Engineer: The target is the Tha p 1-like allergen from Galerucinae: MQKFVFFFLLATVSFSAAAYTHKYSYINLHDVLHNVRLLKRYIDCLLDVPFTCSKDGDYLREVLPGAFEENCKECDATQKENAMKVTAYLMKHHPDWWKLIDQKYNADRSVFVTSNIGKIKYYQIHEI

The starting binder is a nanobody: EVQLVESGGGLVQPGGSLTLSCAASGSISSLYSVAWYRQAPGKKRELVAEIYGDGYIYYMDSVKGRFTISRDNAKNSVYLQMNSLRAEDTAVYYCAADSPSNYGAGPDHWGQGTLVTVSS

This is the structural model for those sequences.
């Protein structure tokens, strides 16, 4: 019983795998997604259009390939949920931009998209 | 600094057409984008159409197929051709632009607006 309690406590000390910064957590996802002008800015940043990235856009561009390839394993639950909602929104409302992202990052076939396709389709249907 | 001046607004019957013009005092080729916004009484200002430096064009859903945005770099102007006008298109129309360094929620350059009234 006491050794099981110690083991359970060690299991709960698991390192938070959220290697991605929370510095930009103040950004309202709904407001960005519904602001096509600002959303285009982030899309252009991800596509390496010169001189278009904000600091948070540069950070997103830096981490995005790993997030696609490794199923956002360094995301916390909120970051992963938001990534699925953004993916669903782009697929539904900006399929031309999603096609360009896919061409650059192999996003449609990524571990992230394939592993979460059910939730991504749910968000497309239920509007985020 | 870029200054934007709209013209071409007026009174038109439903189904009619108008062309709005936006003349810039500086080079529009140095801007990230130029857009038309509109604001009806009691409503929020909304993005109608936008043309970007890379040639990408955005239209809001309700104007697709009826409105056409275009750019003439030689005349330093952006146009909005509005066809098949409806009463719901009645608003003050604003020309707006983004400089390359503007990361804010809204455009950093605005015109004074031109009134479009669609009424029988």
């Amino acid at each position: 019983m006491q050794k099981f309690v110690f083991f359970f406590l060690l299991a709960t000390v698991s390192f938070s795998a959220a290697a991605y910064t929370h510095k930009y957590s103040y950004i309202n996802l709904h407001d960005v997604l519904h602001n096509v002008r600002l959303l285009k800015r982030y899309i252009d940043c991800l596509l390496d259009v010169p001189f278009t990235c904000s600091k948070d856009g540069d950070y997103l561009r830096e981490v995005l390939p790993g997030a696609f390839e490794e199923n956002c394993k360094e995301c916390d639950a909120t970051q992963k949920e938001n990534a699925m909602k953004v993916t669903a929104y782009l697929m539904k409302h900006h399929p031309d931009w999603w096609k360009l992202i896919d061409q650059k990052y192999n996003a449609d076939r990524s571990v992230f998209v394939t592993s979460n396709i059910g939730k991504i389709k749910y968000y497309q249907i239920h509007e985020i | 600094e870029v200054q934007l001046v709209e013209s071409g607004g007026g009174l038109v019957q439903p189904g009619g057409s108008l062309t709005l013009s936006c003349a810039a005092s500086g080079s529009i080729s140095s801007l990230y984008s130029v857009a038309w916004y509109r604001q009806a009484p009691g409503k929020k200002r909304e993005l109608v159409a936008e043309i970007y430096g890379d040639g990408y064009i955005y239209y809001m859903d309700s104007v697709k197929g009826r409105f056409t945005i275009s750019r003439d770099n030689a005349k330093n102007s952006v146009y909005l051709q509005m066809n098949s006008l409806r009463a719901e298109d009645t608003a003050v129309y604003y020309c707006a632009a983004d400089s390359p360094s503007n990361y804010g929620a809204g455009p950093d350059h605005w015109g004074q607006g031109t009134l479009v009234t669609v009424s029988s």

Where is the site?

Analyst: It includes the target's helical residues Val36, Arg37, Lys40, Arg41, Asp44 and Trp97, and its loop from Pro50 to Ser54. Numbering runs sequentially along each chain. All structures and binding effects here are computed, with none measured experimentally.

Engineer: In the binder's CDR3, Ser99 makes a backbone hydrogen bond to target Arg41, and Pro107 rests against target Arg37. Is the S99Q, P107Y variant an improvement on the start?

Analyst: No, it's a large predicted step backward. No reliable pose emerges, so the new contacts are unknown; the larger side chains may crowd the loop.

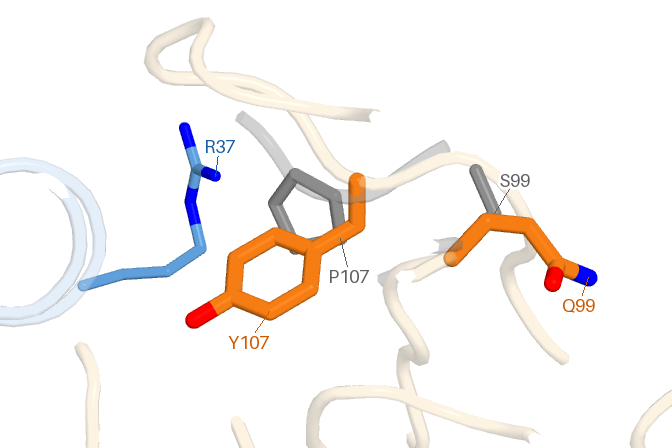
P107Y and S99Q laid onto the earlier pose, with old side chains gray, new ones orange and target Arg37 blue. Only one of the repeated predictions is pictured each time, with dashes for its possible hydrogen bonds; a bond that most other predictions lack is treated as absent in the text.

Engineer: Binder Tyr32, in CDR1, touches target Arg41 and hydrogen-bonds to Asp44, while CDR2's Tyr58 meets target Val36. Would Y32F with Y58T bind any differently?

Analyst: Yes, more weakly, by prediction. The pose is uncertain, but losing either Tyr32's hydroxyl or Tyr58's ring could be responsible.

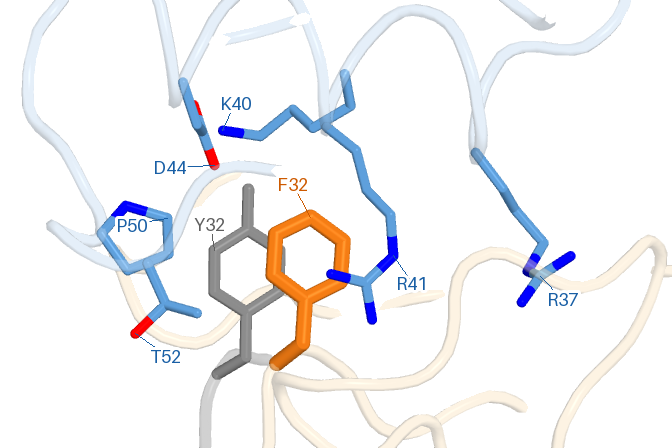
Y32F with target Arg41 and Asp44.

Engineer: CDR2's Glu50 grazes target Arg37, to which CDR3's Gly104 makes a backbone hydrogen bond. Does binding get worse or better with E50L and G104H?

Analyst: Far worse, most likely, with no dependable pose predicted. Leucine removes a negative charge near the arginine, and histidine may not fit where glycine does.

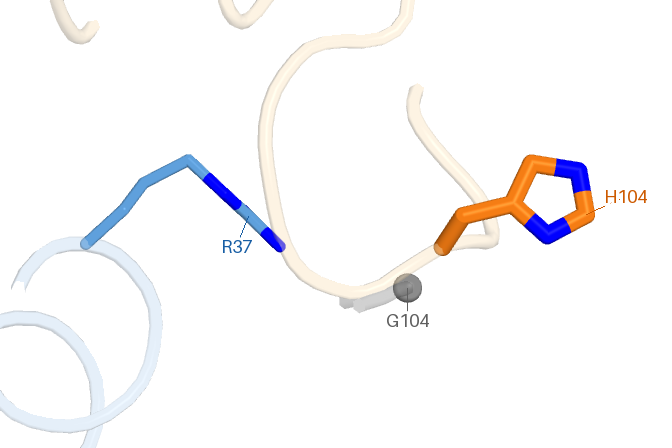
G104H laid onto the earlier pose, with target Arg37.

Engineer: Y32Q replaces the ring against target Arg41 and Asp44, and P100Q replaces a CDR3 proline with a backbone bond to Arg41. In which direction do they push binding?

Analyst: Sharply downward in the prediction, and the placement is unresolved. Flexible glutamine may be a poor substitute for tyrosine's flat packing surface, though either mutation could be responsible.

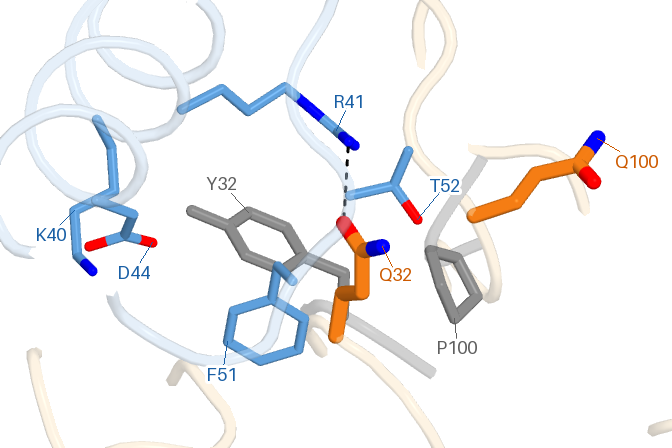
Y32Q and P100Q with target Arg41, Asp44 and Phe51.

Engineer: CDR2's Tyr52 lies against target Lys40, and binder Ser99 has its backbone bond to target Arg41. Is Y52F with S99A an improvement?

Analyst: No, it's predicted to be on par, so the start remains the best design so far. Phe52 touches target Arg37 as well as Lys40, and binder Tyr32 gains a hydrogen bond to target Arg41's backbone. Ala99 keeps the backbone bond, suggesting that serine's hydroxyl is dispensable.

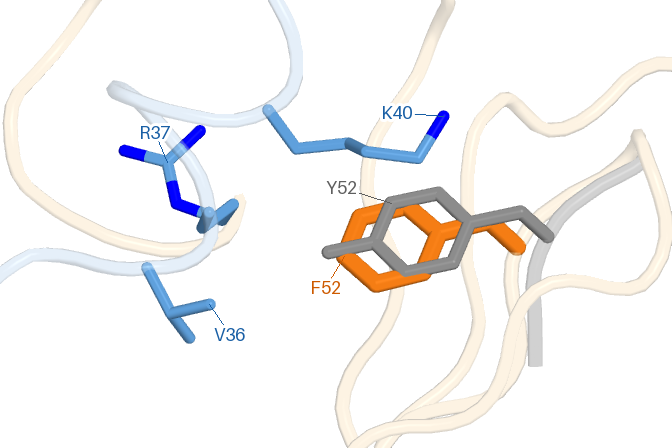
Y52F with target Val36, Arg37 and Lys40.

Engineer: Y32F removes the hydroxyl bonded to target Asp44. Y103K replaces a CDR3 ring that covers target Cys53 and Ser54 and bonds to Cys53's backbone. Would binding differ?

Analyst: Yes, it's expected to be far weaker, with no trustworthy pose. Besides the lost hydroxyl, a lysine near this arginine-rich site may be unfavorable.

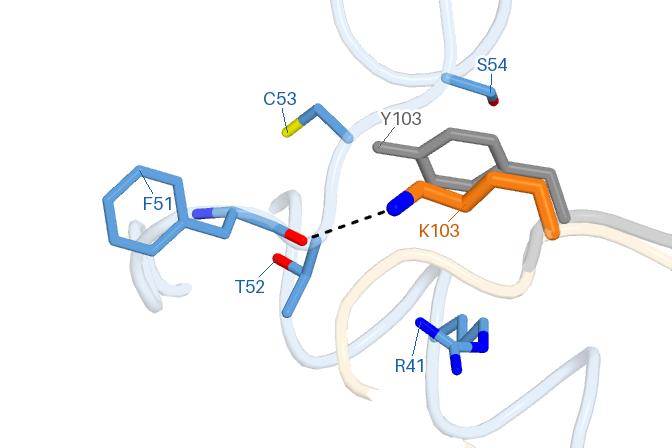
Y103K with target Arg41, Cys53 and Ser54.

Engineer: Y52F changes the ring on target Lys40, and S101T changes a CDR3 serine that only brushes target Arg41. Is binding worse or better?

Analyst: Better, the predictions say, making this the best design so far. Phe52 again meets target Arg37 and Lys40, binder Tyr32 gains its bond to target Arg41's backbone, and binder Glu50 settles against Arg37. Thr101 still hardly reaches the target. Since Y52F with S99A is neutral, threonine may help by shaping the loop, but its contacts don't explain the gain.

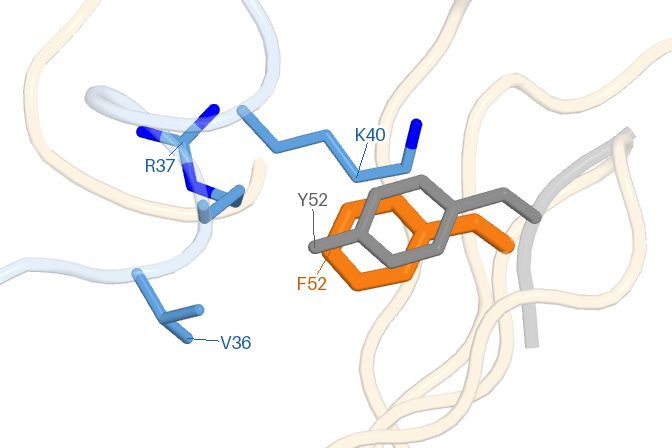
Y52F with target Val36, Arg37 and Lys40.

Engineer: On that background, binder Tyr32 bonds to target Arg41 and Asp44, and CDR3's Asp98 forms a salt bridge with target Arg37. Which way do Y32W and D98E push binding?

Analyst: Steeply downward, as computed, leaving no clear pose. Aromatic character and charge are preserved, so side-chain size or the lost hydroxyl may matter.

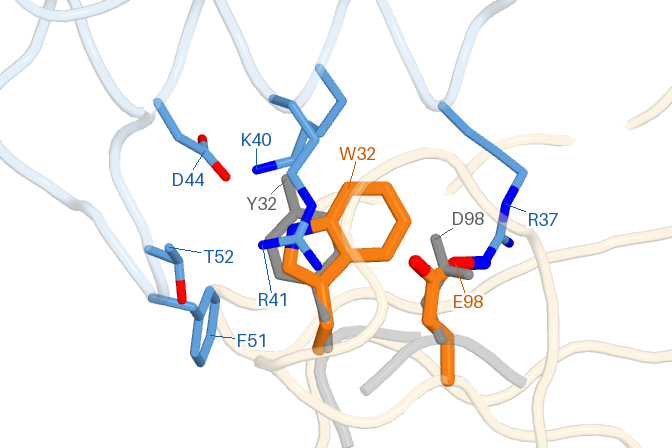
Y32W and D98E with target Arg37, Arg41 and Asp44.

Engineer: Binder Pro100 and Gly104 make backbone bonds to target Arg41 and Arg37, respectively. Does P100V with G104S improve on the best design so far?

Analyst: No, it's a major predicted setback, and the contacts can't be assigned. Proline and glycine both have unusual backbone preferences, so either replacement might reshape CDR3.

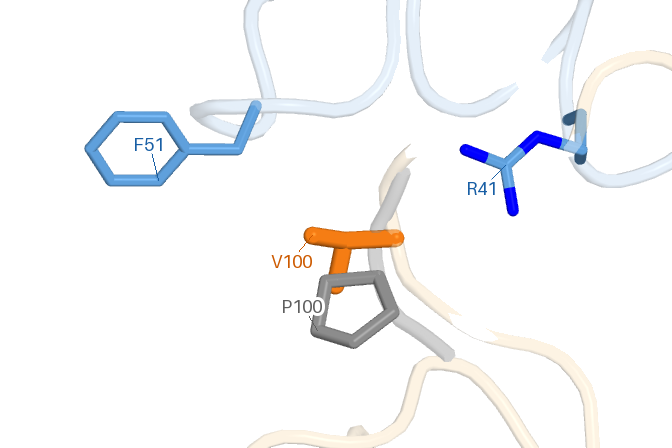
P100V with target Arg41 and Phe51.

Engineer: Binder Tyr58 leans on target Val36, and CDR3's Asn102 has a backbone bond to target Arg41. Would Y58A with N102Q bind any differently?

Analyst: Yes, far more weakly in the prediction, without a settled pose. Alanine probably gives up the hydrophobic contact, and the longer glutamine may disturb the loop.

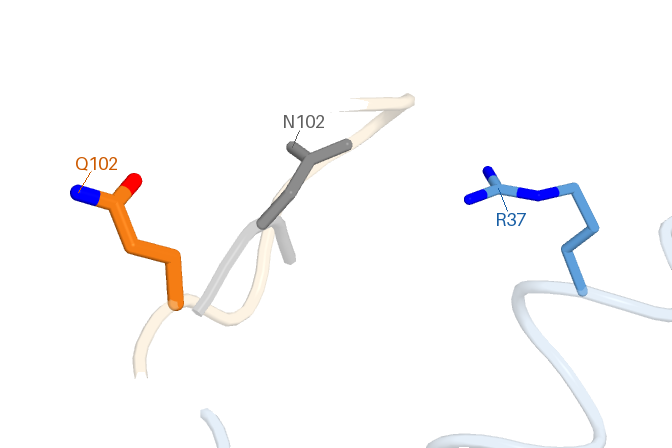
N102Q with target Arg37.

Engineer: P100V replaces the proline bonded to target Arg41, and G106E replaces a CDR3 glycine that skims target Arg37. Does binding get worse or better?

Analyst: Better, by prediction, and both mutations carry forward. Val100 keeps the backbone bond and adds a hydrophobic contact with target Phe51. Glu106 only skims Arg37, though its charge may suit that neighborhood. Either could supply the gain, but valine's acceptance here points to G104S as the likely problem in the earlier pairing.

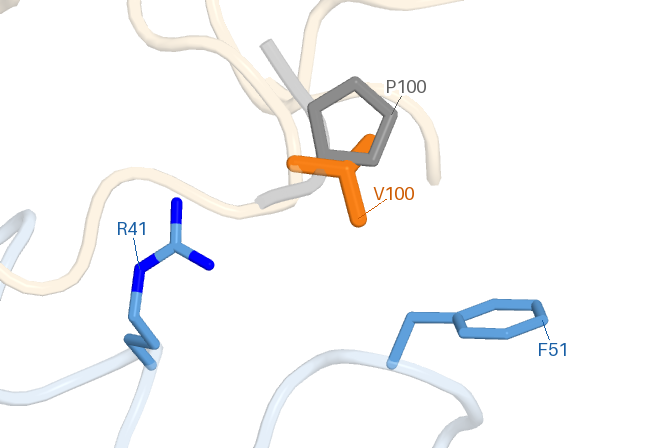
P100V with target Arg41 and Phe51.

Engineer: Binder Tyr103 now lies across target Arg41, Thr52, Cys53 and Ser54 and bonds to Phe51's backbone. Binder Tyr58 still meets target Val36. Where do Y58M and Y103D push binding?

Analyst: Far downward, as modelled, with no reliable placement. A short aspartate probably can't replace the ring's broad contact, even near an arginine, and methionine may add to the loss.

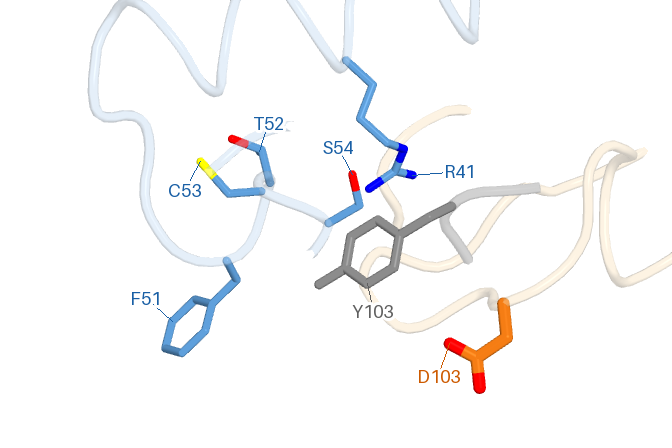
Y103D laid onto the earlier pose, with target Arg41 and Phe51 through Ser54.

Engineer: In CDR2, Gly53 has no consistent target contact, while Tyr56 sits against target Lys40 and Trp97. Is G53R with Y56W an improvement?

Analyst: Yes, a predicted improvement, and it becomes the best design so far. Trp56 keeps both contacts and also reaches target Val36, while Arg53 finds no steady partner. The larger ring plausibly covers this nonpolar patch better, though its effect isn't isolated.

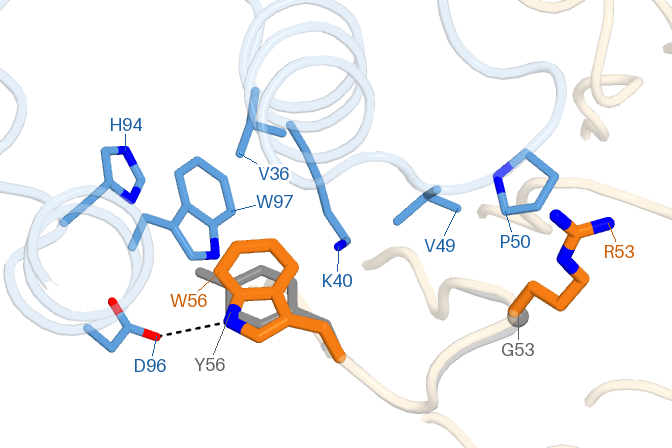
Y56W and G53R with target Val36, Lys40 and Trp97.

Engineer: Binder Asn102 and Gly104 still make backbone bonds to target Arg41 and Arg37. Would N102Q with G104S change binding?

Analyst: Yes, it's predicted to be far weaker. Ser104 keeps its bond, but Gln102 scarcely reaches Arg41. Binder Tyr32 loses its bond to that arginine's backbone, and binder Phe52 and Asp98 lose their packing against Arg37. The interface seems to shift, and new contacts, including a salt bridge from binder Glu50 to Arg37, don't compensate.

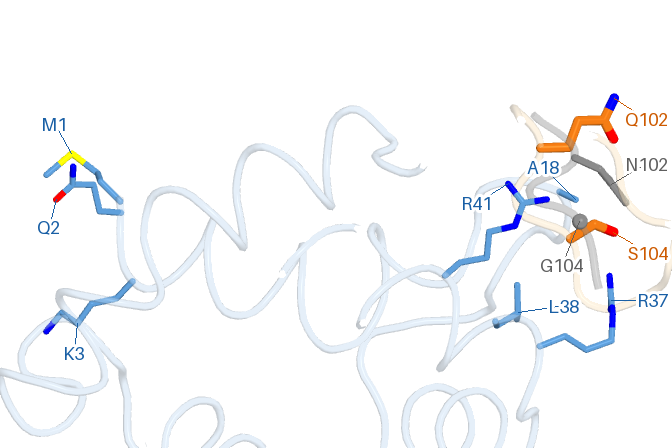
G104S and N102Q with target Arg37, Leu38 and Arg41.

Engineer: N102E changes that same asparagine bonded to target Arg41, and A105T changes a CDR3 alanine with backbone bonds to target Asn35 and Arg37. Worse or better?

Analyst: Much worse, the predictions indicate. Both positions lose their backbone bonds. Binder Tyr32, Phe52 and Asp98 suffer the same losses as in the previous variant, although Glu50 again gains its salt bridge. Bulkier residues may keep the loop from seating closely.

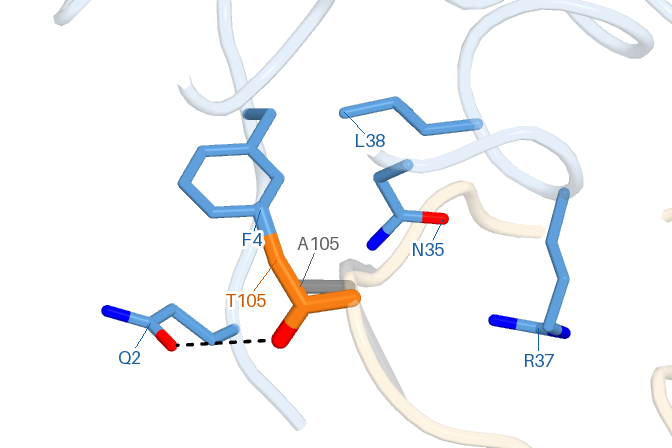
A105T with target Asn35, Arg37 and Leu38.

Engineer: Y103W enlarges the ring spanning target Arg41 and Thr52 through Ser54, and A105G trims the alanine bonded to target Asn35 and Arg37. In which direction does binding move?

Analyst: Strongly downward, by prediction. Trp103 additionally touches target Leu38 and Tyr42 but loses the bond to Phe51's backbone, and Gly105 keeps only the Arg37 bond. Wider contact apparently can't offset lost hydrogen bonds or a looser loop.

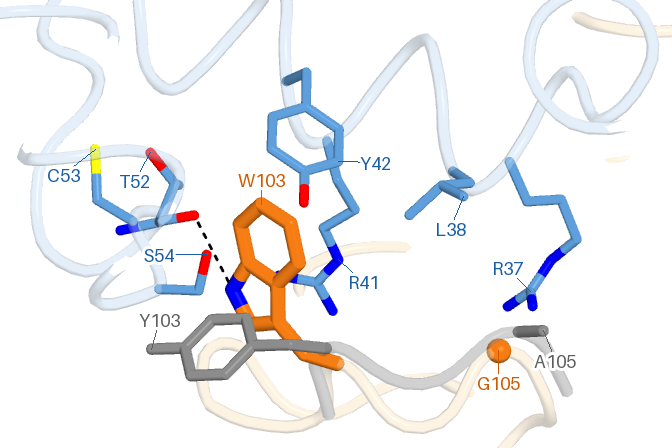
Y103W and A105G with target Arg37, Leu38, Arg41 and Tyr42.

Engineer: Which design is best overall?

Analyst: The one carrying Y52F, G53R, Y56W, P100V, S101T and G106E, predicted to bind far better than the start, with a confidently modelled interface: EVQLVESGGGLVQPGGSLTLSCAASGSISSLYSVAWYRQAPGKKRELVAEIFRDGWIYYMDSVKGRFTISRDNAKNSVYLQMNSLRAEDTAVYYCAADSVTNYGAEPDHWGQGTLVTVSS

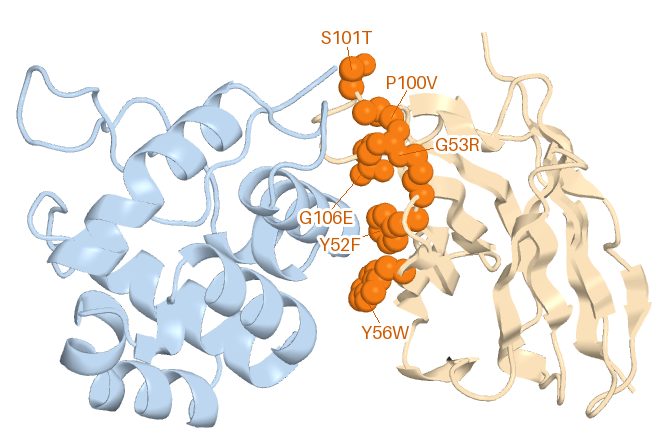
The final complex, with the target pale blue, the binder pale orange and side chains that differ from the start as orange spheres.

Engineer: What does this target want from a binder?

Analyst: The predictions favor a CDR3 fitted closely around target Arg37 and Arg41. Binder Asp98 forms salt bridges with both, while positions 99, 100, 102, 104 and 105 supply backbone hydrogen bonds. Valine suits position 100 beside target Phe51, and Asn102, Gly104 and Ala105 appear best left alone.

Around that core, they favor aromatic binder residues: tyrosines at 32 and 103 for packing plus hydrogen bonding, phenylalanine at 52 against target Arg37 and Lys40, tryptophan at 56 across target Val36, Lys40 and Trp97, and tyrosine at 58 on Val36. Binder Asp54 adds a salt bridge to target Lys40.

They disfavor variants that replace those tyrosines, lengthen positions 98 or 102, or add a side chain at 104. Because the mutations come in pairs, these single-position preferences remain inferences.